Engineer: The target is a DUF169 domain-containing protein from Bacillota, possibly just one domain of it: MLTIKECNEYGRKLKELLLLRYEPIAMKLLENEEQVPEGAVRPKKDLGIHLALCQAFAMVRRQRTCLAMLKEDHWCVWPLISFGLVEIREGEDYYDKVVTANFVEDPEKAKEFFAKSYPRLEYGSYAGLVMAPLATAGFVPDLVLVYLRPAQLRSMLMSVKYKTGELLECKLDSVDSCVHSTIPVIKNGKYNVTVPDPGEYERGLTDEDEMIFSIPGNKLAELVEGLILIEKRGFGFKQLFMEMYTDFPRPLFYNDLFKMWRLDEGEIWKR

The starting binder is a nanobody: EVQLVESGGGLVQAGGSLRLSCVASGIISEGTIIAWYRQPPGNERDWVATIWGGEIAYADSVKGRFTVSRDNAKNTLYLQMNSLEPEDTATYYCWDASRHIWGQGTLVTVSS

A model of the two together, with the target as the first chain:
């Protein structure tokens, strides 16, 4: 089990290893309001406002704010539904608000999508969540979100493959990135990659070239260790050249393969 | 690194007006959430108003009487308090919610 101090160190290490622009976000589910840490900002109670969850993510990663989001703090309905903070009642007209307005043309397909594909926790399992920069969080996270660019994501994926020997599989949606970056990870304990939704760009201060990488809390150490190991092997994150060369020196094992395939035989093949 | 300094408090009769200033020593950006709080004598701090980007929210007790504004060139927030009542007597603080930084406060006393 990770300590708070170890988690904070991993937060600093992630920024260092990947040259991240913004803070990795630590998140923890709260069973009740009494579990809200001292000093965590409550948007409604402390500031008289509501936040979309993507706005809360921005405050944490960009402004280094510790926030708690309980039912009354949310601006957006989808985290309320997905984190199980409100009960979905039979006959409520929520399909017009998510599935028939702009997202799924056929009402029956919209109903099927919501029933089988829309990620959510059981109503009443939790009272809300707390978020803070991973490097300074006062809690051990249930998951970590990292806003990053594709080149940084590549390094994350290299660490995953290095440690597990497997490719990462993800389902992508065009909307509700605050739901998809969190709820599936909480439920299945697997890494996830999420494309920021329109709200991220409109009000969440997300850069156009960013994606969201989600790390289960119990895989944080393994991921960071993998990043360190791939760096030591010469495959760490690096800023790329903007120039093109031909005939780069090959990685050493390429020479063995070219010899095995007989592609370096004869003088006309030599370089 | 950011410090907040409130000023403009004083004694005023009921029905009067005061304008408080909150000056920041560091840069305040559009993403920074700043709130005004007040602490009546012998009581806990109460939320008064919040400004975030172009959005402003007010506590019900001050709506219509208090106005928040920002001067980005001076890194200054203002709290214009009109139609003051004795219940508005308090030490007024500004708070950078993002950085958890409080100013030292400025006392407003409203006499009947």
């Amino acid at each position: 089990m990770l300590t708070i101090k170890e988690c904070n160190e991993y937060g600093r290490k992630l920024k260092e290893l990947l040259l991240l622009r913004y803070e990795p976000i630590a998140m923890k589910l709260l069973e009740n309001e009494e579990q809200v840490p001292e000093g965590a900002v409550r948007p409604k109670k402390d500031l008289g406002i509501h936040l979309a969850l993507c706005q809360a993510f921005a405050m944490v990663r960009r402004q280094r704010t510790c926030l708690a989001m309980l039912k009354e703090d949310h601006w957006c309905v989808w985290p309320l539904i997905s984190f199980g903070l409100v009960e979905i009642r039979e006959g409520e007209d929520y399909y017009d608000k998510v599935v028939t307005a702009n997202f799924v043309e056929d009402p029956e397909k919209a109903k099927e999508f919501f029933a089988k594909s829309y990620p959510r926790l059981e109503y009443g399992s939790y009272a809300g969540l707390v978020m803070a920069p991973l490097a300074t969080a006062g809690f051990v996270p249930d998951l970590v979100l990292v806003y990053l660019r594709p080149a940084q994501l590549r390094s994350m994926l290299m660490s995953v493959k290095y440690k597990t020997g497997e490719l990462l599989e993800c389902k992508l949606d065009s909307v509700d990135s605050c739901v998809h970056s969190t709820i599936p990870v909480i439920k299945n304990g697997k890494y996830n990659v999420t494309v920021p939704d329109p709200g991220e760009y409109e009000r969440g201060l997300t850069d156009e070239d960013e994606m969201i990488f989600s790390i289960p809390g119990n895989k944080l150490a393994e991921l960071v260790e993998g990043l360190i190991l791939i760096e030591k092997r010469g495959f760490g994150f690096k800023q790329l050249f903007m120039e093109m060369y031909t005939d780069f020196p090959r990685p050493l094992f390429y020479n063995d393969l070219f010899k095995m395939w007989r592609l370096d035989e004869g003088e006309i093949w030599k370089r | 690194e950011v410090q907040l300094v409130e000023s403009g408090g004083g004694l005023v009769q009921a029905g009067g007006s005061l304008r408080l200033s909150c000056v920041a020593s560091g840069i305040i950006s559009e993403g920074t959430i700043i709130a005004w709080y007040r602490q009546p004598p012998g009581n806990e701090r109460d939320w008064v108003a919040t400004i975030w980007g172009g959005e402003i929210a007010y506590a019900d007790s001050v709506k219509g009487r208090f106005t928040v504004s920002r001067d980005n060139a001076k890194n200054t927030l203002y709290l214009q308090m009109n139609s003051l009542e004795p219940e508005d007597t308090a030490t007024y603080y500004c708070w950078d919610a993002s950085r958890h930084i409080w100013g030292q406060g400025t006392l407003v006393t409203v006499s009947s």

How does it sit?

Analyst: Every structure and outcome here is computed, so "better" means a better predicted interface, never a measured affinity. Numbering is sequential along each chain, with no antibody scheme.

The binder gathers around the target's Leu47, packing against it with Ile33 in CDR1, framework Trp47, Thr50 in CDR2, and Trp95 and Ala97 in CDR3. Its Trp47 and Thr50 also hydrogen-bond to that leucine's backbone, and its Tyr37 to the backbone of target Asp46. Binder Trp52 rests on the target's Leu51 and Gln55. This design is our template until a mutant improves on it.

Engineer: Take I33V+S98G. Binder Ile33 lies against the target's Leu47 and Met59, and Ser98 against its Gln63. Could these swaps cost some grip?

Analyst: Yes, the predicted grip loosens, and the template stays. No reliable pose emerges, so there are no new contacts to read. Both swaps trim side chains that touch the target, but this pair alone can't tell us whether either is harmful separately.

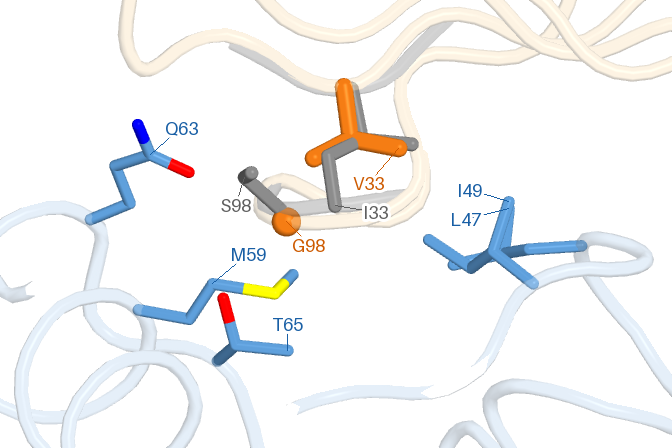
I33V+S98G near target Leu47, Met59 and Gln63, with old side chains in gray, new ones in orange and target residues in blue. Throughout, dashed lines are the polar contacts of just the one model drawn; the discussion ignores those that don't recur across predictions.

Engineer: In CDR1, Gly31 only grazes the target's Gln63. Does the G31E mutant bind less well than the template?

Analyst: No, it is predicted to bind better, and it becomes the template. Glu31 forms a salt bridge with target Arg62, hydrogen-bonds to Gln63, and packs against Gln63 and Leu205. Glycine has no side chain to offer this polar patch, so glutamate's reach and negative charge probably account for the gain.

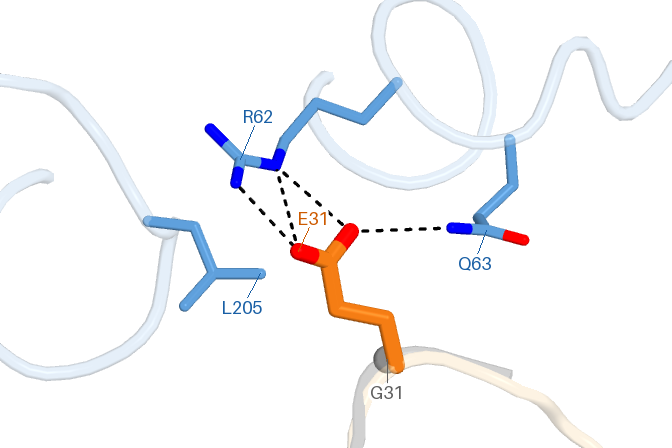
G31E beside target Arg62, Gln63 and Leu205.

Engineer: Binder Ile33 still meets the target's Leu47 and Met59, while His100 in CDR3 leans on target Gly39 and hydrogen-bonds to its backbone. What happens with I33V+H100N?

Analyst: Modelled binding improves, and both swaps carry forward. Val33 keeps the same two hydrophobic partners, while Asn100 has no stable contact. Binder Trp95 picks up packing on target Val41, and Ser98 now bonds to target Thr65 through its backbone. Valine seems large enough here, and the histidine dispensable, but neither swap can be credited alone.

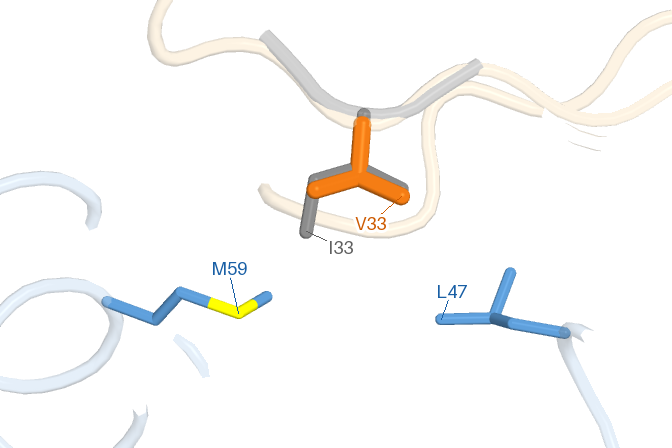
I33V against target Leu47 and Met59.

Engineer: What's the verdict on E31W+W95Y? Binder Glu31 engages the target's Arg62, Gln63 and Leu205, and Trp95 covers its Val41, Asp46 and Leu47.

Analyst: Strongly unfavourable, with much weaker predicted binding and no dependable pose. Tryptophan at 31 trades the charge for bulk, while tyrosine at 95 gives the hydrophobic patch a smaller, more polar ring. Either could be responsible.

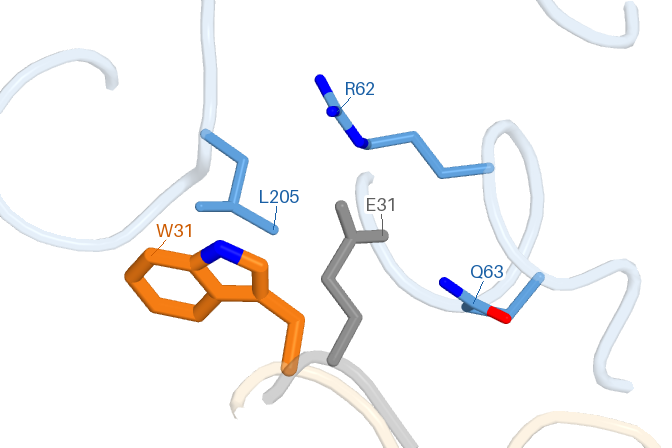
E31W near target Arg62, Gln63 and Leu205.

Engineer: Thr32 in CDR1 just brushes the target's Gln63. Is T32E predicted to improve on the template?

Analyst: No, it's a step backward. Glu32 still only brushes that glutamine. Binder Thr50 gains packing on target Ile49, but Glu31 loses its packing on Gln63. In this setting, the added acid may unsettle its neighbour without finding a partner of its own.

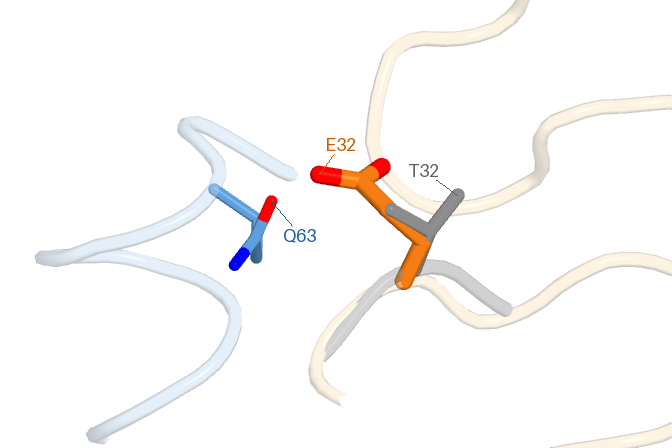
T32E next to target Gln63.

Engineer: Binder Trp95 covers the target's Val41, Asp46 and Leu47. Ser98 packs on target Gln63, and its backbone bonds to Thr65. Tell me what W95Y+S98Y does to affinity.

Analyst: It lowers the expected affinity sharply, and the complex can't be placed with confidence. A tyrosine ring may not fit where serine lies close to the target. W95Y has also appeared in two heavy losses now, which makes it suspect, though it has company in both.

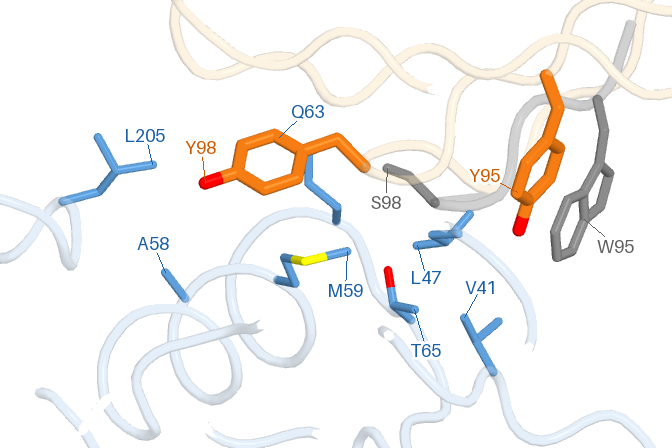
W95Y+S98Y with target Val41, Leu47, Gln63 and Thr65.

Engineer: Glu55 in the binder's CDR2 has no lasting contact, and Ala97 touches the target's Leu47. Could E55I+A97V loosen the grip?

Analyst: No, the computed grip tightens, and this is the new template. Val97 reaches both Val41 and Leu47 on the target, while Ile55 skims its Ile49. Binder Trp95 gives up target Leu47, and Ser98 exchanges its backbone bond for side-chain bonds to target Thr65 and the Gln63 backbone. Valine plausibly fills the hydrophobic patch better than alanine, though Ile55 may contribute too.

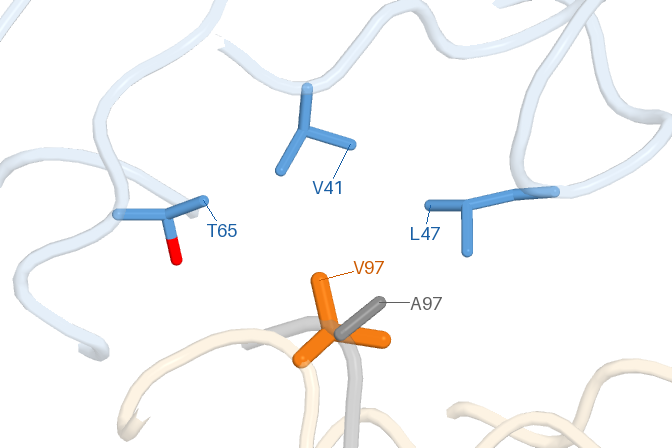
A97V among target Val41, Leu47 and Thr65.

Engineer: Consider S29V+T32E+I56L+S98G. Binder Ser29 and Ile56 make no regular contact, Thr32 grazes the target's Gln63, and Ser98 hydrogen-bonds to its Gln63 and Thr65. Does this mutant bind less well?

Analyst: No, it binds better in the prediction, and all four swaps join the template. Val29 and Leu56 stay out of contact, Glu32 grazes target Gln63, and Gly98 lightly touches Gln63, Arg64 and Thr65. Binder Val33 and Trp52 now pack on target Gln63, with Trp52 adding a hydrogen bond. Meanwhile Glu31 loses its salt bridge, Trp47 its bond to target Leu47, and Trp52 its packing on target Leu51.

Removing the serine side chain may let the loops settle around that glutamine, but the contacts don't single out a cause. T32E and S98G both appeared in weaker mutants earlier, so their effects seem to depend on the surrounding sequence.

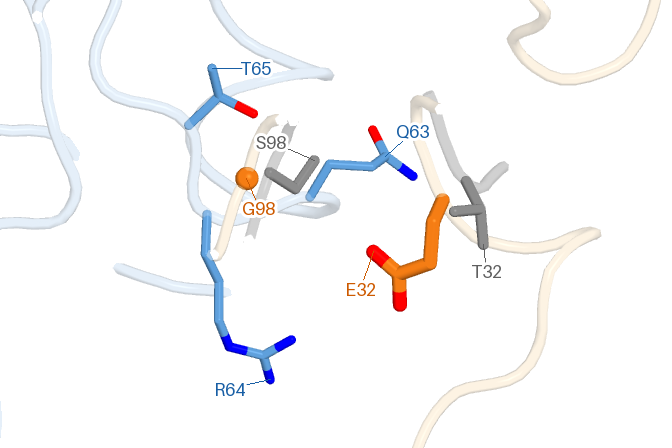
S98G and T32E near target Gln63, Arg64 and Thr65.

Engineer: Binder Val33 now packs on the target's Met59 and Gln63. Ala35 skims target Leu47, Ala57 skims Leu47, Gly48 and Ile49, and Gly98 skims Gln63 through Thr65. What happens with V33Q+A35R+A57I+G98S?

Analyst: Predicted binding deteriorates badly, with no trustworthy pose. Every swap enlarges a residue facing the target, so crowding is a reasonable guess. Arginine would also bring a charge beside the target's hydrophobic Leu47. Serine at 98 served in earlier templates, making it a less obvious culprit.

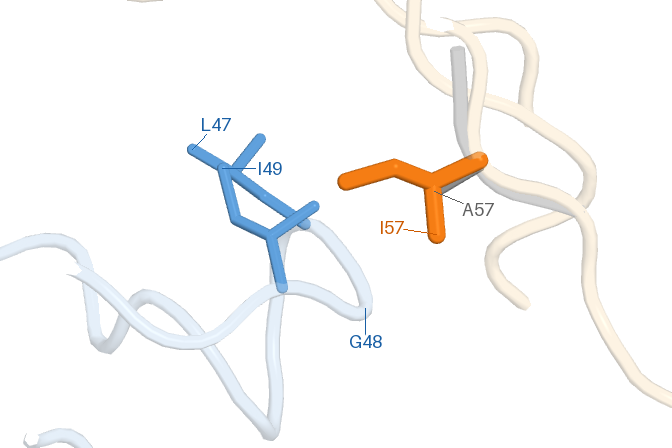
A57I laid onto the template's pose, beside target Leu47, Gly48 and Ile49.

Engineer: What's the verdict on E32D+T50E+G98Y+R99G? Binder Thr50 packs on the target's Leu47 and bonds to its backbone. Glu32 and Gly98 graze target Gln63, and Arg99 sits near the like-charged target Arg64.

Analyst: Very unfavourable: computed binding is far weaker, and no convincing pose forms. Glutamate at 50 would replace a hydrogen-bonding hydroxyl with a charge against leucine, and tyrosine may crowd position 98. Any benefit from removing the arginine repulsion is hidden among the other swaps.

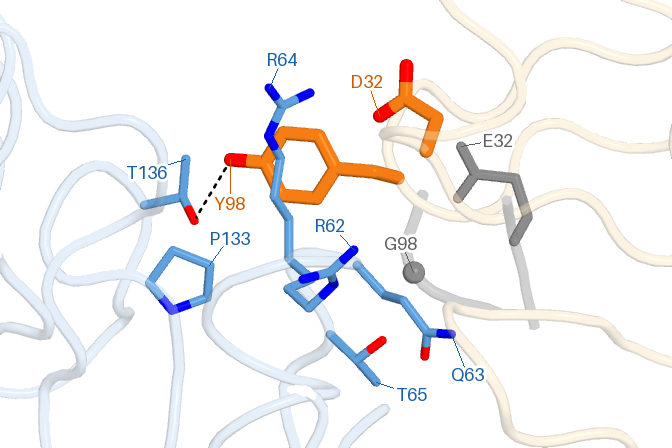
G98Y and E32D around target Arg62, Gln63, Arg64 and Thr65.

Engineer: Binder Val33 sits against the target's Met59 and Gln63. Is V33Y alone an improvement?

Analyst: No, it's predicted to be a long step backward, without a credible pose. As a single swap, it locates the problem. This site accommodates isoleucine or valine, but probably lacks room for an aromatic ring.

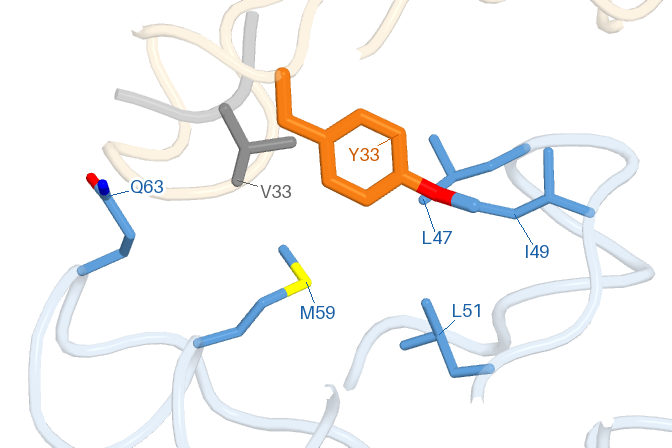
V33Y near target Leu47, Met59 and Gln63.

Engineer: Binder Glu31 now bonds to the target's Gln63 through a backbone hydrogen bond, and Ala57 lightly touches its Leu47, Gly48 and Ile49. Tell me what E31T+A57T does to affinity.

Analyst: It lowers the modelled affinity a great deal. Yet Thr31 keeps that bond, and Thr57 packs on target Gly48 and Ile49, so the contacts don't explain the drop. Glutamate's charge might still matter at a distance, or threonine might be awkward at 57.

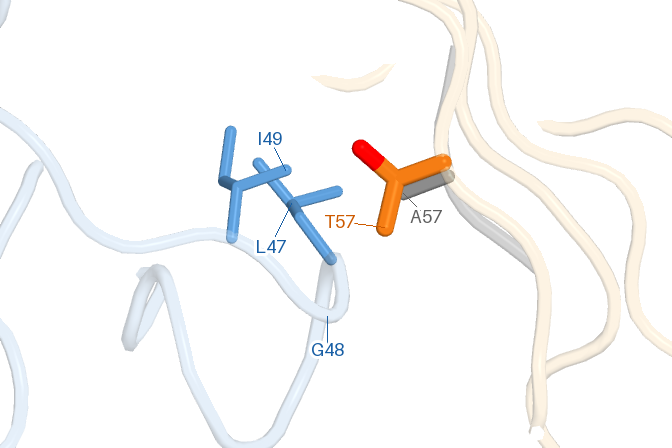
A57T beside target Leu47, Gly48 and Ile49.

Engineer: Binder Trp52 packs on the target's Gln55, Met59 and Gln63, hydrogen-bonding to the last. Glu32 grazes Gln63, Trp95 rests on target Val41, and Val97 on Val41 and Leu47. Could E32R+W52Q+W95Y+V97P cost some grip?

Analyst: Yes, the predicted grip loosens greatly. Arg32 packs on target Gln63 and bonds to its backbone, and Pro97 keeps valine's partners. But Gln52 hardly reaches the target's Leu51 and Gln55, and Tyr95 only skims its Val41 and Leu47. Smaller contacts shift both ways elsewhere. Losing two broad tryptophan surfaces probably outweighs the gains, though the swaps can't be separated.

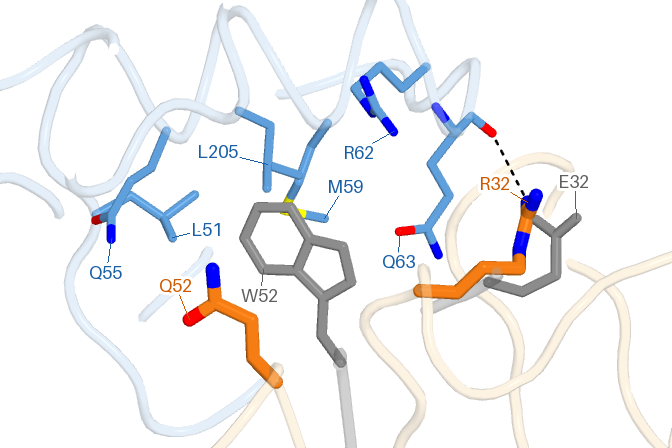
W52Q and E32R with target Leu51, Gln55, Met59 and Gln63.

Engineer: Binder Gly98 lies lightly along the target's Gln63, Arg64 and Thr65. Does the G98H mutant bind less well?

Analyst: Yes, it is expected to bind far less well, and its placement is uncertain. CDR3 probably passes too close to the target here for a ring, which also fits both mutants with tyrosine at 98.

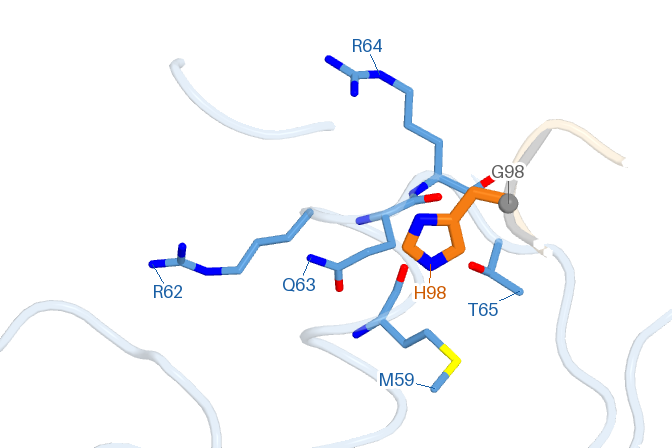
G98H laid onto the template's pose, near target Gln63, Arg64 and Thr65.

Engineer: Which design comes out best overall?

Analyst: The template carrying S29V+G31E+T32E+I33V+E55I+I56L+A97V+S98G+H100N. Its interface is confidently modelled, and it is predicted to be far better than the start.

Its sequence is: EVQLVESGGGLVQAGGSLRLSCVASGIIVEEEVIAWYRQPPGNERDWVATIWGGILAYADSVKGRFTVSRDNAKNTLYLQMNSLEPEDTATYYCWDVGRNIWGQGTLVTVSS

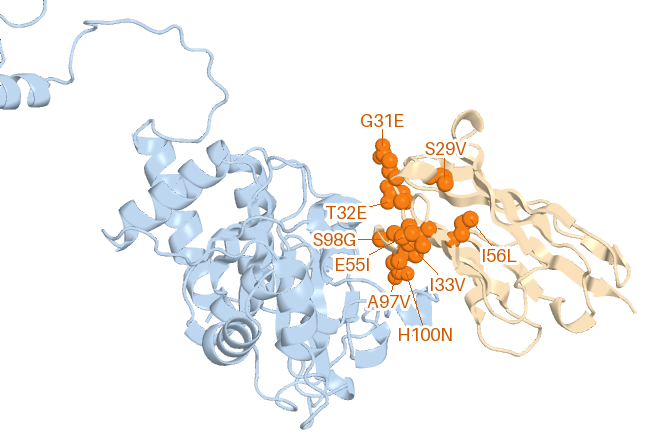
The whole final complex, with the target pale blue, the binder pale orange, and side chains that differ from the start as orange spheres.

Engineer: So what does this target want from a binder?

Analyst: The predictions favor hydrophobic cover over the target's Val41 and Leu47, supplied by binder Trp47, Trp95 and Val97. They retain Tyr37 and Thr50, which bond to the backbone of target Asp46 and Leu47. Against the target's Met59 and Gln63, they favor a compact aliphatic residue at binder position 33 and the broad, hydrogen-bonding ring of Trp52. Glutamate is preferred at 31, although its salt bridge doesn't persist, and position 98 does best with glycine or serine.

The clearest things to avoid are rings at binder positions 33 and 98. Replacing Trp52 or Trp95, putting charge beside target Leu47, and enlarging binder Ala57 also look risky, though that evidence comes only from combined swaps.